# Redesigning a nanobody against a MoaD/ThiS family protein

The target is a MoaD/ThiS family protein from Thermoprotei.

Target sequence: MVVVKVFGYIADIVGWDEKSVDVKGEAELRELLESIVEQEKLVRIIELIGKGQAKILVNGVEASLSTIMQQGDEVAIIPLPSGG

Starting nanobody, numbered sequentially along the chain: EVQLVESGGGLVQPGGSLRLSCAASGFYVLIAAMAWFRQAPGKEREGVSGILAFDGRTYYADSVKGRFTISSDNAKNTVYLQMNSLRPEDTAVYYCARRSKSTADFFSPSNADYWGKGTLVTVSS

Here is the predicted structure of the unmutated complex.
């Protein structure tokens, strides 16, 4: 099982704040997220990350969408302050 | 339904340029691992270039580095291959592909789960 937690306004985008997902094979983080987030909403999250307005952590460490998931991993999707 | 439609192939003289387009439907290019492959007569299909739009990484075969540029327009859900300084050895059918894994060797066709029909590029004097 992988636990995915979403914080702040990102929870409003996806419609939940925590989900557990079973990992099959060598799933990449992007594949795992596609299974629990509608693709249109996932596109919005990726765009926020590209603008520096969100980040994804795996086990407390910033990670790319290419990260291979392991049983027991914890994913956090967190908003970043709009610096500006 | 996933579909990939290549366009932009044609006949061009050595030293010329072409831009190939790959229009995708049924998924978002932004969240996918995308690649261009090519197959010349009598040769195996080989990887040319790859792009991970979600983190901006691009990959090139050594034979095309400095001459070809891969890019995407995520709003149009389209991947491009700008081919400059074309040579006769670049003559091939060029295929757009969606890769199943972004971390696997982009040079391997076995990592692609969807293919376009291809577009022919002929470089001839």
């Amino acid at each position: 099982m992988v636990v995915v937690k979403v914080f702040g306004y990102i929870a409003d985008i996806v419609g939940w704040d925590e989900k557990s997902v079973d990992v099959k094979g060598e799933a990449e983080l992007r594949e795992l997220l596609e299974s629990i987030v509608e693709q249109e909403k996932l596109v919005r999250i990726i765009e926020l990350i590209g603008k520096g307005q969100a980040k994804i952590l795996v086990n407390g460490v910033e990670a790319s969408l290419s990260t291979i998931m392991q049983q027991g991993d914890e994913v956090a999707i967190i908003p970043l302050p709009s610096g500006g | 339904e996933v579909q990939l439609v290549e366009s932009g192939g044609g006949l061009v003289q050595p030293g010329g340029s072409l831009r190939l387009s790959c229009a995708a439907s049924g998924f978002y290019v932004l969240i996918a691992a995308m690649a261009w492959f090519r197959q010349a007569p009598g040769k195996e299909r080989e990887g040319v270039s790859g792009i991970l739009a979600f983190d901006g990484r691009t990959y090139y075969a050594d034979s095309v580095k400095g001459r070809f540029t891969i890019s995407s327009d995520n709003a149009k859900n389209t991947v491009y291959l700008q081919m400059n300084s074309l040579r006769p050895e670049d003559t091939a059918v060029y295929y757009c592909a969606r890769r199943s894994k972004s971390t696997a060797d982009f040079f391997s066709p076995s990592n692609a789960d969807y293919w376009g029909k291809g577009t022919l590029v002929t470089v001839s004097s």

All structures and outcomes described here are computed predictions, and none has been checked by measurement.

## 1. K101Y

K101Y, in the binder's CDR3 loop, is predicted to destabilize the complex greatly. The original lysine forms a salt bridge with target E31, lies against target E28 and E31, and hydrogen-bonds to the backbone of target E26. The mutant cannot be placed reliably, perhaps because a rigid, neutral ring suits this acidic patch less than a flexible, positive side chain. K101 stays.

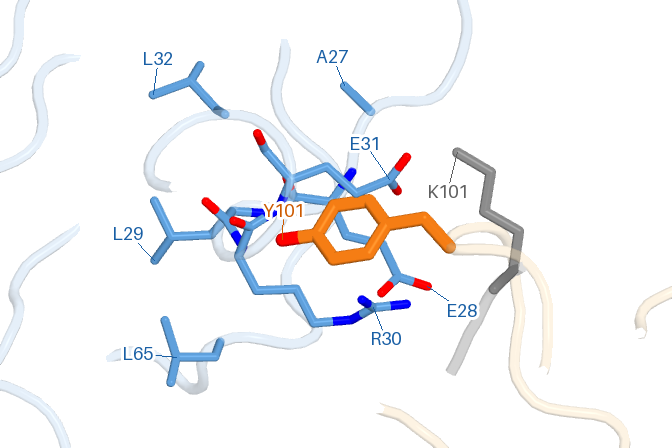
K101Y laid onto the starting pose, with the old side chain gray, the new one orange, and target residues including E28 and E31 blue. Each close-up shows one of several predicted models, with close polar atoms joined by dashes; the description keeps to bonds found in a majority of the models.

## 2. S102L

The S102L mutant is predicted to bind more tightly and becomes the best design so far. This CDR3 serine hydrogen-bonds to target E28 and S66. Leucine retains only the backbone bond to E28, but nestles against target E28, R30, L65 and S66. Burying nonpolar surface here probably outweighs the lost side-chain bonds.

Elsewhere, binder I31 trades target E34 for V43 and L65, while binder F54 loses touch with target R30 and I46.

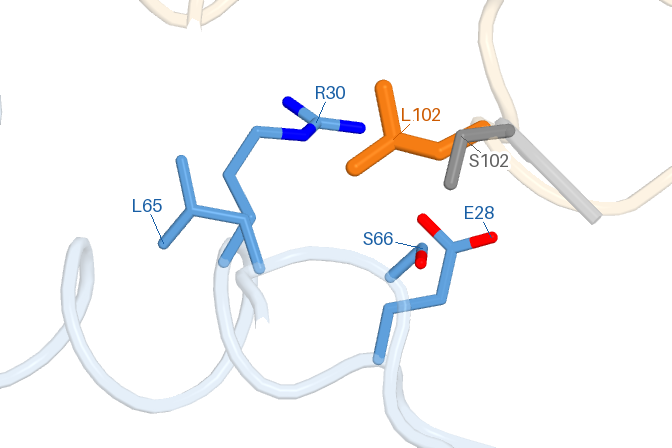
S102L beside target E28, R30, L65 and S66.

## 3. T103H

By the score, T103H is inferior to the best design so far. Threonine, in CDR3, hydrogen-bonds to target E28 through both backbone and side chain, and rests on target S66. Histidine still bonds to E28 and reaches target I68, but loses the backbone bond and the S66 contact. The larger ring may displace the loop, and threonine is retained.

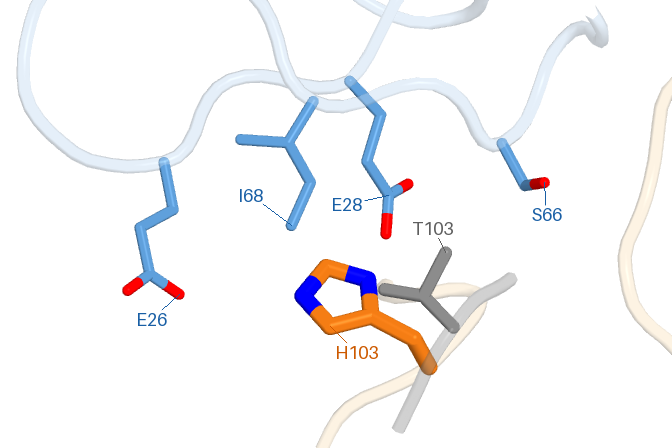
T103H with target E28, S66 and I68.

## 4. L102Q

L102Q makes the nanobody far less likely to bind, by the model, and is discarded. Leucine fits among target E28, R30, L65 and S66, whereas glutamine yields no dependable binding arrangement. Since serine is tolerated here, polarity alone is an unlikely cause. A longer polar group may be harder to bury with its hydrogen bonds satisfied.

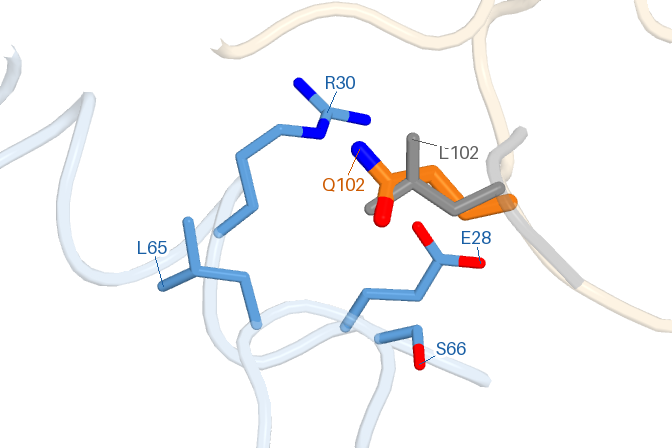
L102Q near target E28, R30, L65 and S66.

## 5. Y28W+L30I+I31V

Much weaker binding is predicted for Y28W+L30I+I31V, so CDR1 stays as it is. Binder Y28 touches target E40 and V43, binder L30 touches target V43 and I46, and binder I31 touches target Q39, V43, I46 and L65. The mutant's position is uncertain. All the replacements are hydrophobic, suggesting that shape matters on this largely helical surface, but no single change can be blamed.

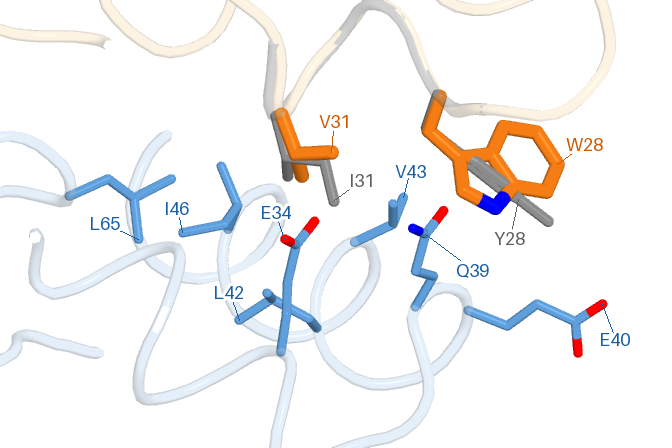
I31V and Y28W laid onto the earlier pose, near target Q39, E40, V43 and I46.

## 6. K101N

K101N is predicted to destabilize the complex and is not kept. Lysine lies along target E28 and pairs with the charge of target E31, while the shorter, neutral asparagine only grazes E28. Together with K101Y, this suggests that the position needs reach and positive charge.

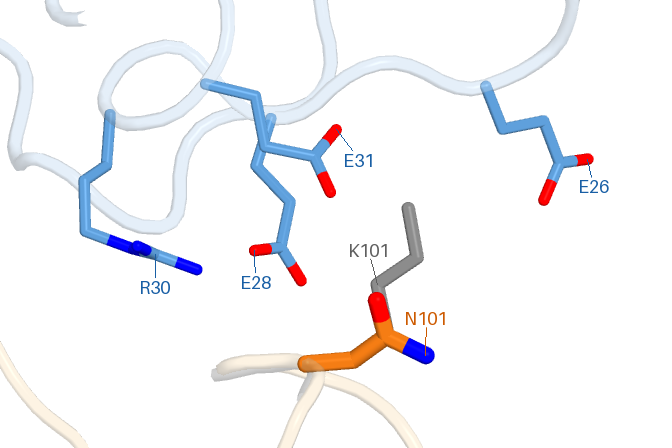
K101N with target E26, E28, R30 and E31.

## 7. Y28F+F54V+L102V

The Y28F+F54V+L102V mutant is far inferior by the score and is set aside. Beforehand, binder Y28 meets target E40 and V43, and binder F54 and L102 both lean on target L65. The changes remove a hydroxyl and shrink both side chains at L65. Poorer packing is plausible, but the model offers no trustworthy structure, and the effects cannot be separated.

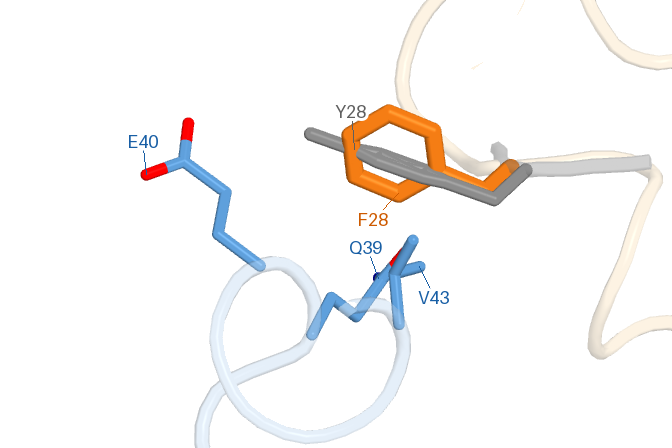
Y28F beside target Q39, E40 and V43.

## 8. R57S

R57S, in CDR2, is predicted to stabilize the complex and joins S102L in the best design so far. Arginine hydrogen-bonds to target S66, whereas serine has no lasting contact with the target. The contacts do not explain the gain, although holding a long, flexible arginine in place may cost more than its bond returns.

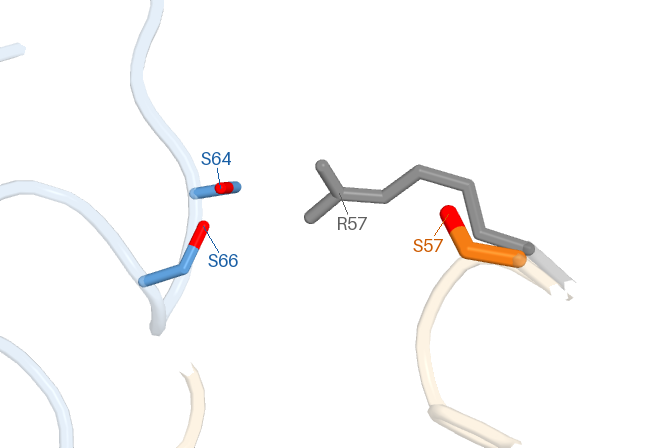
R57S with target S64 and S66.

## 9. Y28A+K101Q+T103I

With Y28A+K101Q+T103I, the nanobody is predicted to bind much more weakly, and the changes are dropped. Alanine gains a backbone hydrogen bond to target Q39 but gives up target E40 and V43. Glutamine loses the salt bridge to target E31 and merely brushes target E28 and R30. Isoleucine adds contact with target I68 but lacks the hydroxyl that bonds to E28. Any of these losses could contribute.

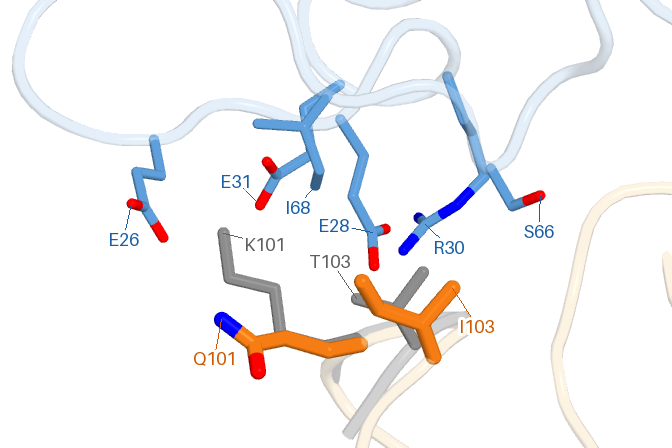
T103I and K101Q near target E28, E31, S66 and I68.

## 10. A32H

A32H leaves the predicted stability about the same, so this CDR1 alanine remains. Alanine makes no persistent target contact, and histidine only skims target R30 and E34. Meanwhile, binder I31 loses contact with target Q39. The added ring appears to offer little at this edge of the interface.

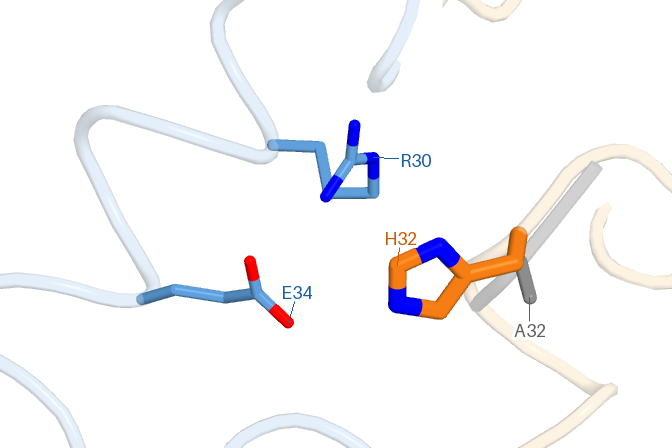
A32H beside target R30 and E34.

## 11. S100A

By the model, the S100A mutant is about as likely to bind as the best design so far, and it is not adopted. Both serine and alanine hydrogen-bond to target R30 through the CDR3 backbone, which probably explains why the hydroxyl is dispensable.

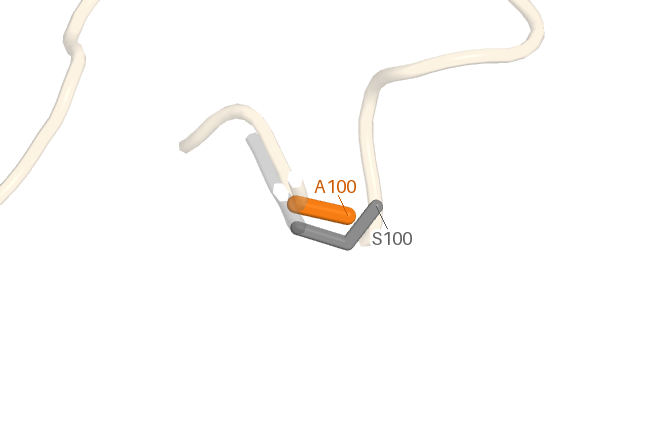
S100A, with no target residue close enough to be drawn.

## 12. Y28L+S100G+T103V

Y28L+S100G+T103V is predicted to destabilize the complex severely and is rejected. No reliable arrangement emerges, so the explanation is tentative. Leucine removes the ring lying on target Q39, E40 and V43, glycine may loosen the backbone that bonds to target R30, and valine lacks the hydroxyl that bonds to target E28. Their separate costs are unknown.

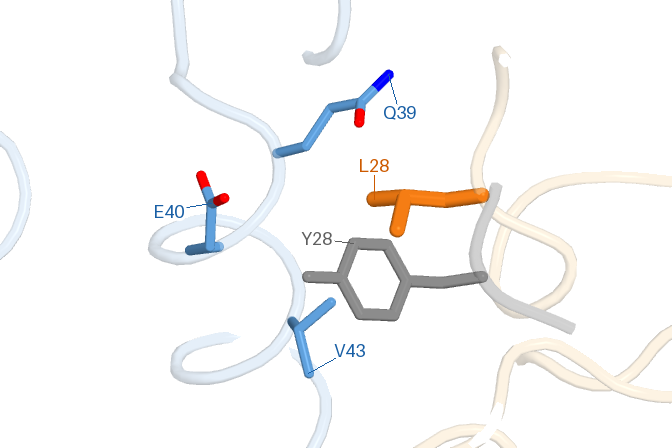
Y28L near target Q39, E40 and V43.

## 13. Y28H+A104G+S108N

The Y28H+A104G+S108N mutant is superior by the score, and all three changes carry forward. Histidine preserves tyrosine's contacts with target Q39, E40 and V43, adding a backbone hydrogen bond to Q39 and a side-chain bond to E40. Binder I31 gains a backbone bond to target R30, while binder K101 loses close packing with target E31 but keeps the salt bridge.

CDR3 positions 104 and 108 have no sustained target contact before or after. This mutant alone cannot show which change helps.

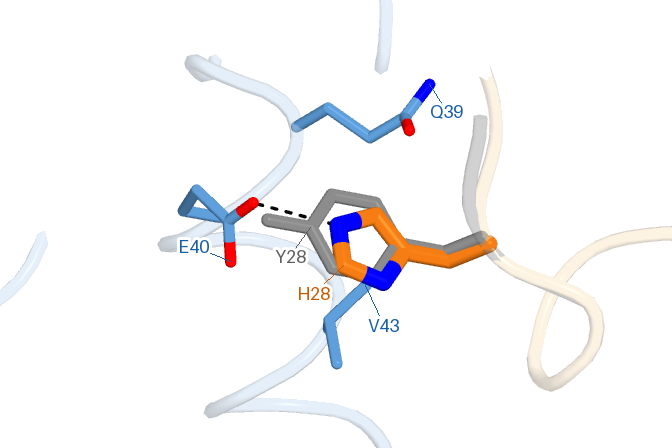
Y28H with target Q39, E40 and V43.

## 14. I31V+F54Y+L102I

The model finds binding far less likely with I31V+F54Y+L102I, which is not kept. Binder I31, F54 and L102 all converge on target L65. The changes shorten the first, add a hydroxyl to the second and move the branch point of the third. Together they may disrupt this hydrophobic cluster, though the mutant's placement is too uncertain to confirm it.

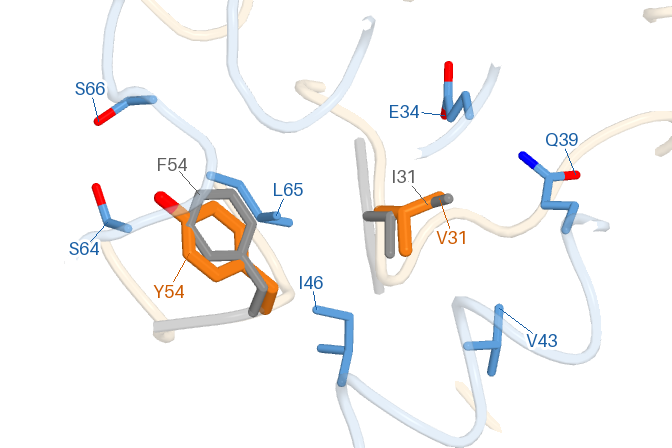
I31V and F54Y near target Q39, V43, I46 and L65.

## 15. H28Y

The reversion H28Y is roughly equal by the score, and histidine stays. Tyrosine covers the same target residues, Q39, E40 and V43, without the hydrogen bonds. Those bonds therefore seem to add little. The gain in mutant 13 more likely involves A104G, S108N or both, perhaps through an effect on loop shape.

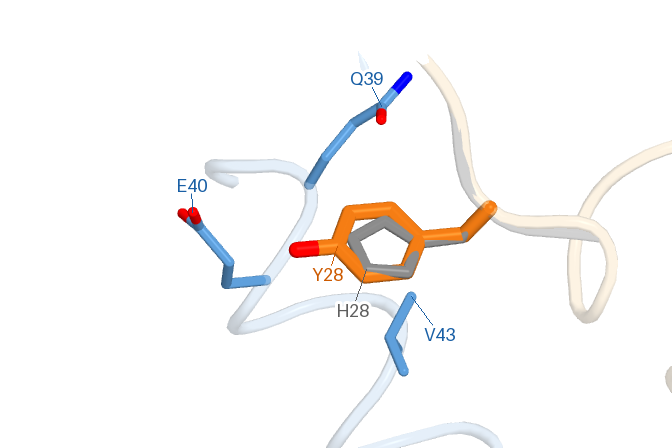
H28Y beside target Q39, E40 and V43.

## 16. F27Y+H28T+L102R

F27Y+H28T+L102R is predicted to bind far more weakly and is discarded. Binder F27 has only a glancing contact with target Q39, while binder H28 and L102 sit well within the interface. The model cannot settle the mutant on the target. Arginine would put a bulky positive group near target R30 and L65, a plausible penalty, but the other changes may also matter.

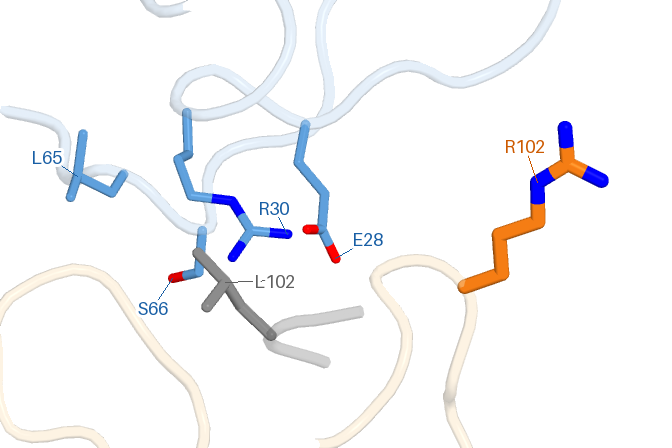
L102R laid onto the earlier pose, with target E28, R30, L65 and S66.

## The final design and what the target favors

The best design overall carries Y28H+R57S+S102L+A104G+S108N. It is far superior to the start by the score, and its interface is predicted with confidence.

Final sequence: EVQLVESGGGLVQPGGSLRLSCAASGFHVLIAAMAWFRQAPGKEREGVSGILAFDGSTYYADSVKGRFTISSDNAKNTVYLQMNSLRPEDTAVYYCARRSKLTGDFFNPSNADYWGKGTLVTVSS

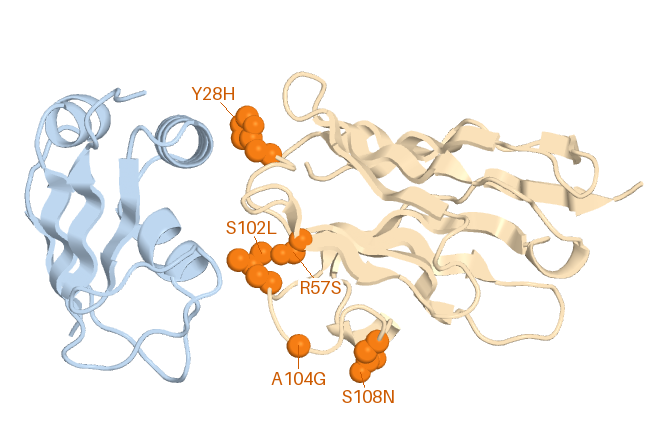
The final complex, with the target pale blue, the binder pale orange, and side chains that differ from the start as orange spheres.

The predictions favor closely fitted hydrophobic side chains next to polar anchors. Binder L30 and I31 cover target V43 and I46, and binder I31, F54 and L102 gather around target L65. Leucine is the best residue tried at binder position 102, while histidine or tyrosine serves at binder position 28. For the acidic patch, the model prefers a long, positive binder K101 facing target E31 and a compact, hydroxyl-bearing binder T103 bonding to target E28. Binder position 100 acts through its backbone and accepts serine or alanine, and position 57 does better with serine than arginine.

The predictions argue against neutral replacements for binder K101, glutamine at 102 and histidine at 103. They also discourage altering several hydrophobic contacts at once, even when each change looks conservative.